# Substitutions in an antibody Fv modelled against an FHA domain-containing protein

The target was an FHA domain-containing protein from Actinomycetes, possibly a single domain of it. The site consisted mainly of loops, with a few strand residues, and mixed hydrophobic, polar and charged side chains.

Target sequence: MKSPFDAQPSVTVAGGAAIGRNPASVGGRTPVVIASPGRLLSRTHVLVDVDENGRILVTDADSANGVELDMTPPVQLTPGVPCVIAPGTTLVLGDVRCTIRLV

Starting Fv: VH: EVQLVESGGGVVQPGGSLRLSCAASGFTFSNSVMHWVRQAPGKGLEWVSVISGSVGYTYYADSVKGRFSISRDDSKNSLYLQMNSLRTEDTALYYCAKFIPPGPNEIGYHNHGLDVWGQGTTVTVSS VL: QSVLTQPPSASGTPGQRVTISCSGSSSNIGSYNVNWYQQLPGTAPKLLIYSNNNRPSGVPDRFSGSKSGTSASLAISGLQSEDEADYYCAAPEKRTPLVFGGGTKLTVL

In silico complex, binder last:
């Protein structure tokens, strides 16, 4: 069971990821660097994990501009609280969009 | 059947330390999101800290950041709050509480309801 | 002072309908769901309403919640003496996972 993450460009990781402009390796997660031209993406913005049941968990890592799920209506994540998302969900991370899939 | 029981409160001088415990039963503790919430005498509820389940992410209210540390021991179904450098304004009844878990197919989990609370443990910080 | 503003008190007589307001902003109620807690004297808080308008098992249907824009409201119909308690709204605030309103003391006359 793998948790590849779709960023622009696409990045595939095994296990968890920490996504941001210059993310730290948080809890053994793979840092995934994404360019943020408007600098609205935090250094460490969002954590992505897969639980023991294969569900994707996203956690707002106290980002400056929050994490929004691109849904109807849009869903704002509560900082520090993991949220279950469907594969293929797009995250809005300040000026960056990031689609998460399992492969 | 679901139960949370706090302990470890007491009287301490300013600058002192206390460690609070919360014993959990009747639910799967390791997956739960746990909170500490406090209530000063005659005052309202104030959120203190959260710890996510297996992710281990922690977050603190600005008023306690750097002084308090939340932790958990899943093998003992226990939640802890280490309180250092205590101040008189930390005097309160301290509750542990848990979030309602998401449903099996619940997407965009935004349920921030604290569905189970303990009865609290009293911390008094005075000279 | 909480970023979620509630009236400090409310009152009614048995059988009446009473509402308790909770006023916030786009950074809390405007962006997040609202929960309500009942705290009877000398007891721990109890979840009364979650996700704006849902009742947990065991909460009578005379309790209802609603949300519009940056405000939320708790309504209690058929008021009973046992409803005398403190009531708190709660929601996330930008960069704060949980914030409580200041609380409303409801007196049943």
């Amino acid at each position: 069971m793998k948790s590849p993450f779709d960023a622009q460009p696409s990045v595939t990781v095994a296990g968890g990821a920490a996504i941001g402009r210059n993310p730290a390796s948080v809890g053994g997660r793979t840092p995934v660097v994404i360019a943020s031209p408007g600098r609205l993406l935090s250094r460490t913005h969002v954590l992505v994990d897969v639980d023991e049941n294969g569900r994707i968990l996203v956690t707002d890592a106290d980002s400056a501009n929050g994490v929004e799920l691109d849904m109807t209506p849009p869903v704002q994540l509560t900082p520090g609280v993991p949220c279950v998302i469907a594969p293929g969900t797009t995250l809005v991370l300040g000026d960056v969009r990031c689609t998460i899939r399992l492969v | 059947e679901v139960q949370l029981v706090e302990s470890g409160g007491g009287v301490v001088q300013p600058g002192g330390s206390l460690r609070l415990s919360c014993a959990a039963s009747g639910f799967t503790f390791s997956n739960s999101v746990m909170h500490w919430v406090r209530q000063a005498p005659g005052k309202g509820l104030e959120w203190v800290s959260v710890i996510s389940g297996s992710v281990g992410y922690t977050y603190y209210a600005d008023s306690v950041k750097g002084r308090f540390s939340i932790s958990r021991d899943d093998s003992k179904n226990s939640l802890y709050l280490q309180m250092n450098s205590l101040r008189t304004e930390d005097t309160a009844l301290y509750y542990c509480a848990k979030f309602i878990p998401p449903g099996p197919n619940e997407i965009g989990y935004h349920n921030h309801g604290l569905d189970v609370w303990g009865q609290g443990t009293t911390v008094t910080v005075s000279s | 002072q909480s970023v979620l503003t509630q009236p400090p008190s409310a009152s009614g007589t048995p059988g009446q309908r009473v509402t308790i307001s909770c006023s916030g902003s786009s950074s809390n109620i405007g962006s997040y769901n609202v929960n309500w807690y009942q705290q009877l004297p000398g007891t721990a808080p109890k979840l009364l309403i979650y996700s704006n308008n849902n009742r947990p098992s065991g909460v009578p249907d005379r309790f209802s919640g609603s949300k519009s824009g940056t405000s939320a409201s708790l309504a209690i119909s058929g008021l009973q003496s046992e409803d005398e308690a403190d009531y708190y709204c709660a929601a996330p605030e930008k960069r704060t996972p949980l914030v409580f309103g200041g609380g409303t003391k409801l007196t049943v006359l």

Numbering is sequential along each chain rather than by an antibody scheme. All structures and binding effects described here were computed, and experiments would be needed to confirm them.

In the starting model, CDR-H3 lay along target Gln76 to Ala86, and CDR-H2 met target Ala61, Asp62 and Gly80. The light chain reached target Asp62 and Gln76 to Thr78.

## The heavy loops and their light-chain flank

Step 1 introduced heavy G103Q/Y109E in CDR-H3 and light P92E in CDR-L3. The glycine had grazed target Arg55, the tyrosine had skimmed target Cys83 and Val84, and the proline had rested on target Thr78. The modelled interface deteriorated severely, and the Fv could not be placed reliably. Two new carboxylates near uncharged surface may have been costly to desolvate.

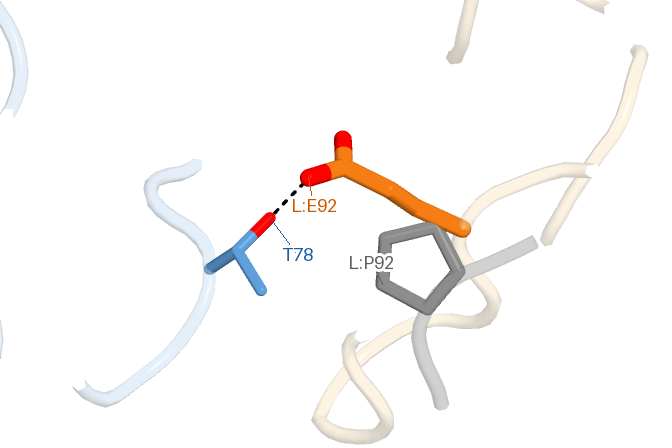
Light P92E is shown beside target Thr78, with the old side chain gray, the new one orange and the target blue. Only one of the repeated predictions is pictured each time, with dashes for its possible hydrogen bonds; the text counts only contacts that most of the models share.

Step 2 applied heavy Y57N/G108M and light Y32L to the starting design. Heavy Tyr57 had covered target Ala61 and Gly80, heavy Gly108 had shared a backbone hydrogen bond with target Val84, and light Tyr32 in CDR-L1 had engaged target Gln76 and Leu77. Predicted affinity fell steeply. No dependable pose emerged, perhaps owing to lost aromatic surface or crowding of the paired backbones.

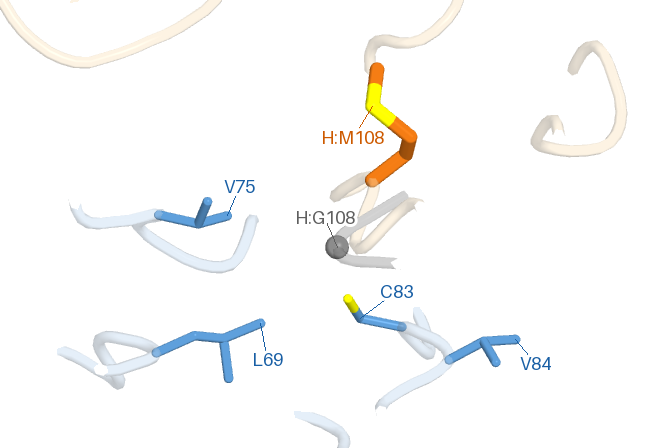
Heavy G108M is overlaid on the earlier pose, near target Leu69, Val75, Cys83 and Val84.

Step 3 combined heavy S54D/V55F in CDR-H2 with P101I/H110N in CDR-H3. The serine and proline had lacked steady contacts, and the valine had only brushed target Arg29, Asp49 and Pro82. The histidine had touched target Leu77 and hydrogen-bonded to the target Gln76 backbone. The modelled interface improved, making this the running best.

Heavy Asp54 formed a salt bridge with target Arg29, while heavy Phe55 settled against target Val26, Leu47, Ala61 and Gly80, a nonpolar patch suited to an aromatic ring. Heavy Asn110 kept the histidine's bond, touched target Val75 and added a backbone hydrogen bond to target Thr78. Heavy Ile101 scarcely reached target Arg55, but the neighboring heavy Pro102 backbone bonded to it. Any of these changes could have contributed.

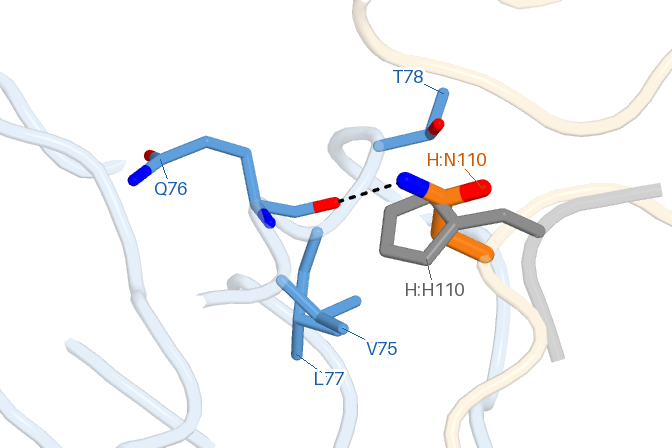
Heavy H110N is shown with target Val75, Gln76, Leu77 and Thr78.

## CDR-H3 along the target's Val75 to Ala86 segment

Step 4 made heavy I101Y/I107M. The first isoleucine had grazed target Arg55, and the second had lain against target Ile85 and Ala86. The pair was predicted to be tolerated, without gain, and was not kept. Heavy Tyr101 hydrogen-bonded to target Asp51, and heavy Met107 met target Val84 and Ala86. Heavy Gly103 and His112 also gained bonds, but heavy Asn110 lost its contacts, possibly cancelling the benefit.

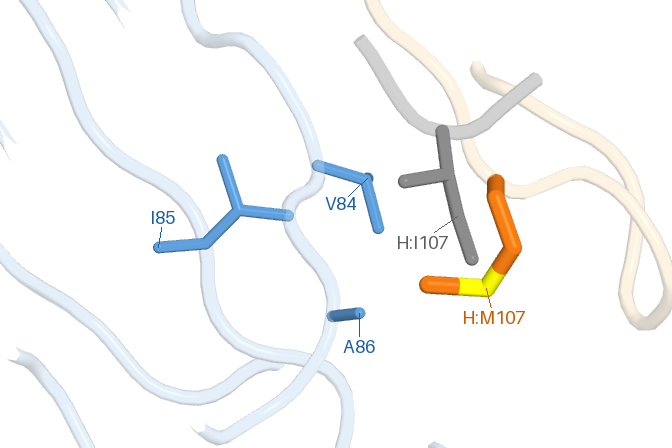
Heavy I107M is shown with target Val84, Ile85 and Ala86.

In step 5, heavy I107M/N110M replaced that same isoleucine and the asparagine bonded to target Gln76 and Thr78. The predicted effect was strongly negative, with no trustworthy pose. Since heavy I107M had been tolerated in step 4, the likelier cause was a long, nonpolar methionine at heavy 110, facing polar backbone.

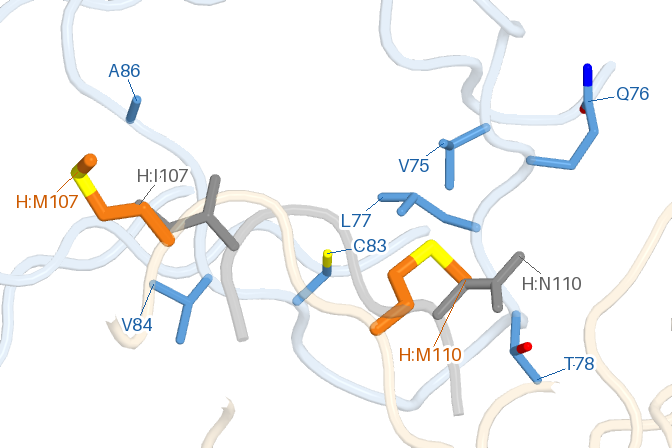
Heavy I107M/N110M appears with target Val75 to Thr78, Cys83, Val84 and Ala86.

Step 6 introduced heavy D54A/G108N/Y109P and light Y32F. The old residues had, respectively, paired with target Arg29, bonded to target Val84, skimmed target Cys83 and leaned on target Thr78. The set was computed to be highly unfavorable, and its geometry was uncertain. Removing the acid or distorting the CDR-H3 backbone could each explain this.

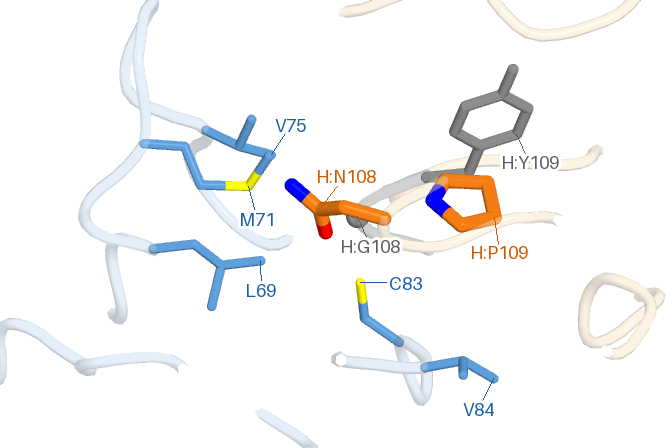
Heavy G108N/Y109P is shown with target Leu69, Met71, Val75, Cys83 and Val84.

Step 7 tested heavy P102T/Y109K. The proline had touched target Val84 and bonded through its backbone to target Arg55, while the tyrosine had just reached target Cys83. Predicted affinity fell. Neither new residue held a steady contact, and heavy Asn110 lost target Val75 and Thr78, suggesting that the rigid proline may have helped shape the loop.

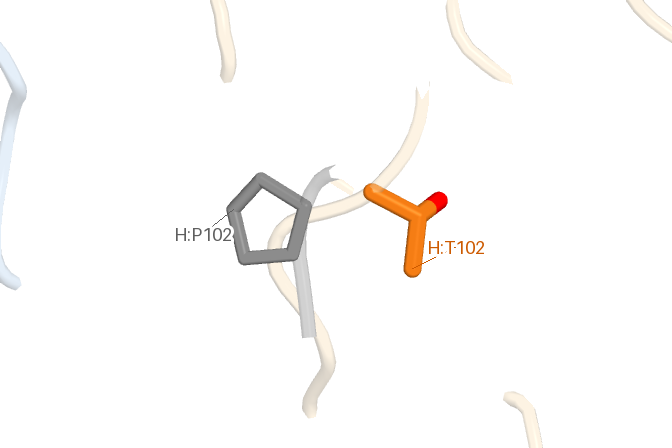
Heavy P102T is shown with the old binder laid onto the new pose and no target residue near enough to draw.

## CDR-H2, CDR-H3 and CDR-L3 across the site

Step 8 joined heavy F55L/E106W/G108A to light R95Y. The phenylalanine had covered the patch around target Leu47, the glutamate had grazed target Val84, and the glycine had bonded to that valine. The arginine had engaged target Asp62 and the Ser63 backbone. The combination was predicted to be severely damaging. Without a reliable pose, reduced packing, backbone crowding and a lost salt bridge all remained possible causes.

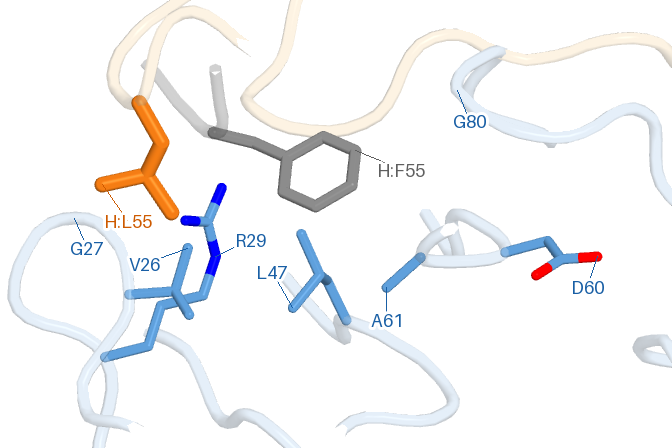
Heavy F55L is overlaid on the earlier pose, near target Val26, Arg29, Leu47, Ala61 and Gly80.

Step 9 made heavy Y109F/N110Y, where the tyrosine had brushed target Cys83 and the asparagine had held target Val75, Gln76 and Thr78. The modelled interface deteriorated sharply, leaving no credible arrangement. The first substitution removed only a hydroxyl, so excess bulk at heavy 110 seemed the more probable cause.

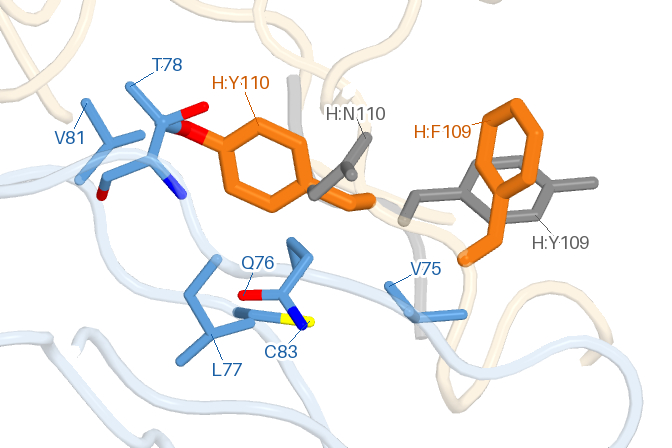
Heavy Y109F/N110Y appears with target Val75 to Thr78, Val81 and Cys83.

In step 10, heavy D54E/F55L/G108A and light P92M altered the partners of target Arg29, the Leu47 patch, Val84 and Thr78, respectively. Predicted affinity fell greatly, and the complex was poorly defined. Heavy F55L/G108A was shared with step 8, casting suspicion on that pair without separating its members.

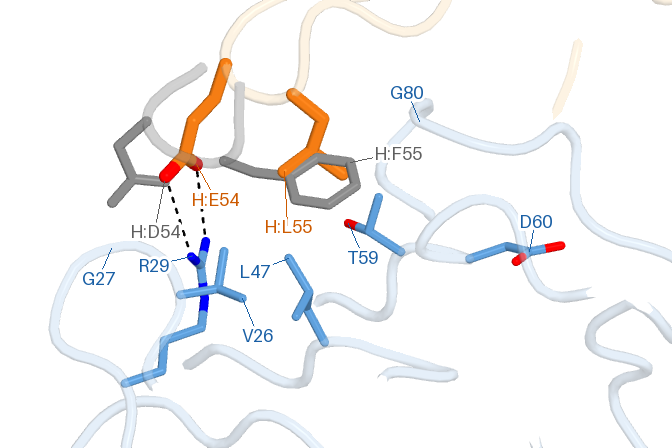
Heavy D54E/F55L is shown with target Val26, Arg29, Leu47, Thr59 and Gly80.

Step 11 tested heavy D54E/G108L, changing the acid paired with target Arg29 and the glycine bonded to target Val84. The predicted effect was strongly negative, and no pose could be trusted. Glutamate preserved the charge, so the leucine was the likelier obstacle, perhaps holding the two backbones apart.

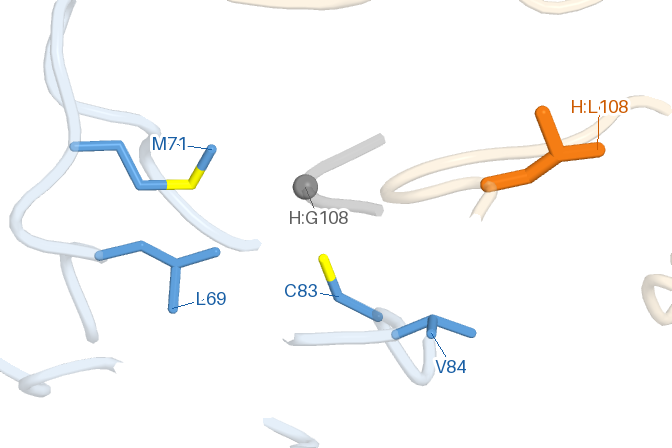
Heavy G108L is overlaid on the earlier pose, near target Leu69, Met71, Cys83 and Val84.

Step 12 placed heavy F99L/I100R at the base of CDR-H3. The phenylalanine had rested on target Val81, and the isoleucine had made no lasting contact. Predicted affinity rose, and the variant became the running best. Heavy Leu99 still met target Val81, heavy Arg100 found no steady partner, and the heavy Gly103 backbone gained a bond to target Arg55. The substituted residues' own contacts did not explain the gain, which may have reflected a shift of the loop.

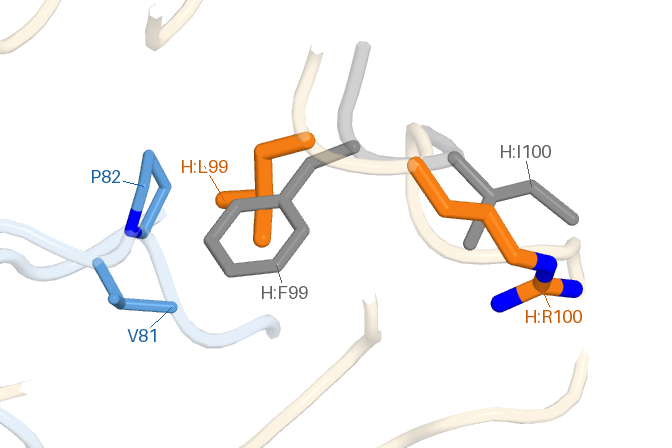
Heavy F99L/I100R is shown with target Val81 and Pro82.

## The target's Asp62 edge and the adjoining loops

Step 13 combined heavy Y59F/N110D with light R95K. The CDR-H2 tyrosine had lacked a steady contact, the asparagine had held target Val75, Gln76 and Thr78, and the arginine had bonded to the target Ser63 backbone. The set was computed to be very unfavorable. Heavy Phe59 stayed unengaged, light Lys95 formed a salt bridge with target Asp62, and heavy Asp110 shifted to target Leu77 and Thr78. An aspartate side chain cannot donate a hydrogen bond, which may explain the lost link to target Gln76.

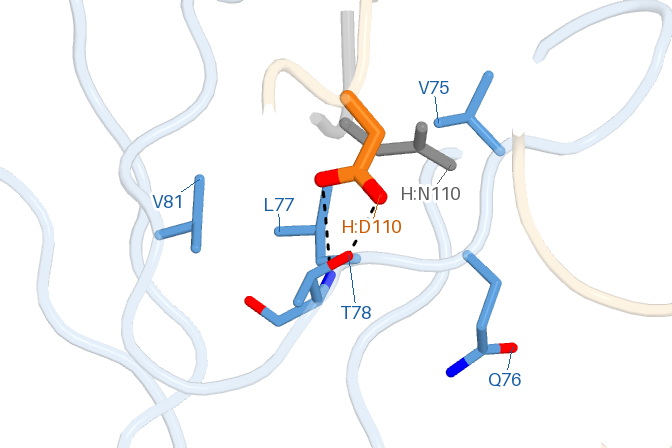
Heavy N110D appears with target Val75 to Thr78 and Val81.

Step 14 introduced heavy L99A/I107T/N110I and light R95K, at positions that had touched target Val81, Ile85, the Gln76 segment and Ser63, respectively. The modelled interface deteriorated drastically, with no dependable placement. Trimming two hydrophobic side chains while removing the amide plausibly loosened CDR-H3.

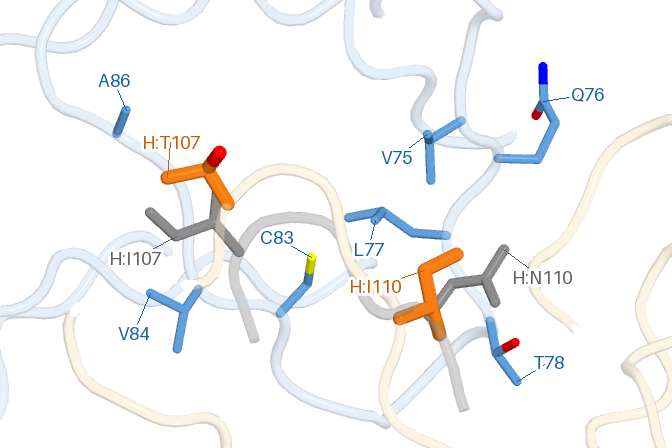
Heavy I107T/N110I is shown with target Val75 to Thr78, Cys83, Val84 and Ala86.

Step 15 made heavy Y59F/P104Y and light R95F. The tyrosine had been unengaged, the CDR-H3 proline had skimmed target Arg55, and the arginine had bonded to target Ser63. The predicted effect was negative. The three new rings only grazed target Asp62, Arg55 and Ala64, respectively, so a hydrogen bond was apparently exchanged for little packing.

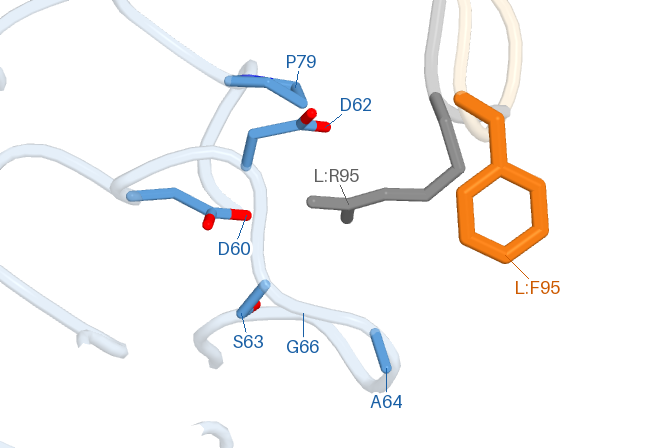
Light R95F is shown with target Asp60, Asp62, Ser63 and Ala64.

Step 16 tested heavy S52N/F55V/P102L/G103D. In CDR-H2, the serine had touched target Gly80 and the phenylalanine target Val26, Leu47 and Thr59. The proline and glycine had both made backbone bonds to target Arg55. Predicted affinity fell sharply. Heavy Asn52 bonded to target Gly80 and heavy Leu102 retained contact with target Val84, but heavy Val55 merely brushed target Gly27 and Arg29, and both bonds to target Arg55 disappeared. These losses probably outweighed the new bond.

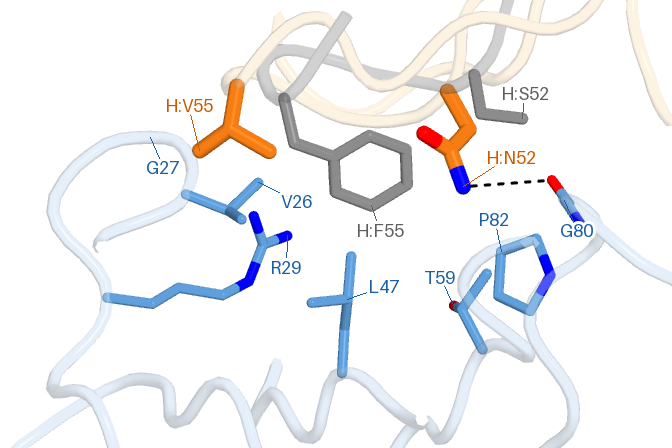
Heavy S52N/F55V appears with target Val26, Gly27, Arg29, Leu47, Thr59 and Gly80.

Step 17 introduced heavy Y59R/Y109D/H112P. The first tyrosine had lacked a steady partner, the second had grazed target Cys83, and the CDR-H3 histidine had bonded to the target Pro82 backbone. The set was predicted to be advantageous and became the running best. Heavy Arg59 formed a salt bridge with target Asp62, heavy Pro112 lay against target Val81, and heavy Asp109 remained peripheral. Charge pairing and nonpolar packing may have outweighed the loss of the histidine's bond and of that between heavy Gly103 and target Arg55.

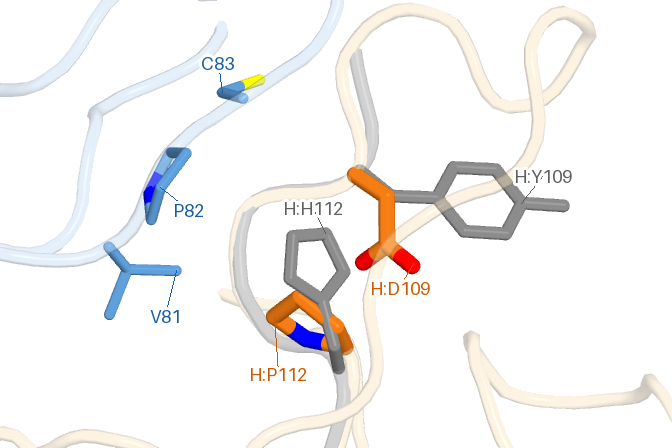
Heavy Y109D/H112P is shown with target Val81, Pro82 and Cys83.

Step 18 made heavy D54E/Y57F/D109N. The old residues had, respectively, paired with target Arg29, covered target Asp62, Pro79 and Gly80, and skimmed target Pro82 and Cys83. Predicted affinity was essentially unchanged, and the running best was retained. Each replacement reproduced its predecessor's contacts, consistent with conservative chemistry, although heavy Ile107 lost its packing against target Val84.

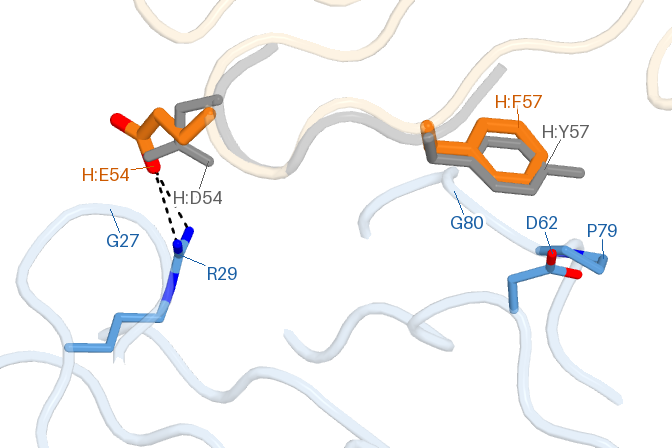
Heavy D54E/Y57F is shown with target Gly27, Arg29, Asp62, Pro79 and Gly80.

## The whole interface

The best design came from step 17 and carried heavy S54D/V55F/Y59R/F99L/I100R/P101I/Y109D/H110N/H112P, with the light chain unchanged. Its interface was modelled with confidence and was greatly improved over the start.

Final Fv: VH: EVQLVESGGGVVQPGGSLRLSCAASGFTFSNSVMHWVRQAPGKGLEWVSVISGDFGYTRYADSVKGRFSISRDDSKNSLYLQMNSLRTEDTALYYCAKLRIPGPNEIGDNNPGLDVWGQGTTVTVSS VL: QSVLTQPPSASGTPGQRVTISCSGSSSNIGSYNVNWYQQLPGTAPKLLIYSNNNRPSGVPDRFSGSKSGTSASLAISGLQSEDEADYYCAAPEKRTPLVFGGGTKLTVL

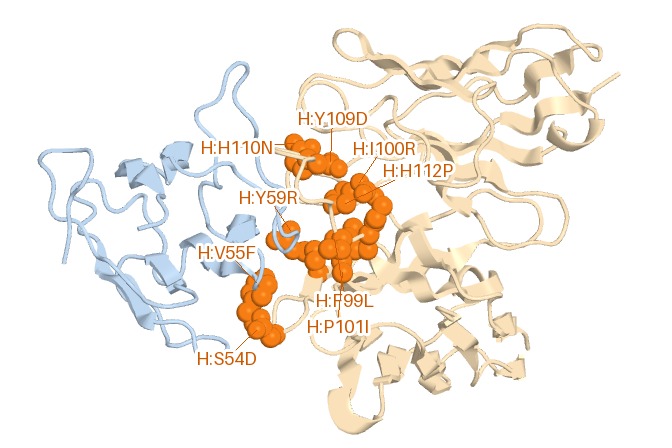
The final complex is shown with the target pale blue, the binder pale orange and side chains differing from the start as orange spheres.

Because substitutions always came in groups, preferences at single positions remained inferences. In CDR-H2, the predictions favored an acid at heavy 54 facing target Arg29 and arginine at heavy 59 facing target Asp62. Between them, they favored phenylalanine at heavy 55 on the target Val26 and Leu47 patch, and an aromatic ring at heavy 57 over target Pro79 and Gly80.

In CDR-H3, they favored glycine at heavy 108 against the target Val84 backbone, a compact hydrogen-bond donor such as asparagine at heavy 110, and proline at heavy 102 beside target Arg55. Nonpolar residues at heavy 99, 107 and 112 covered target Val81 and Val84 to Ala86, while light Tyr32 and Pro92 supported target Thr78.

The predictions argued against any side chain at heavy 108, against acidic, hydrophobic or bulkier replacements at heavy 110, and against exchanging the heavy 55 ring for a smaller aliphatic group.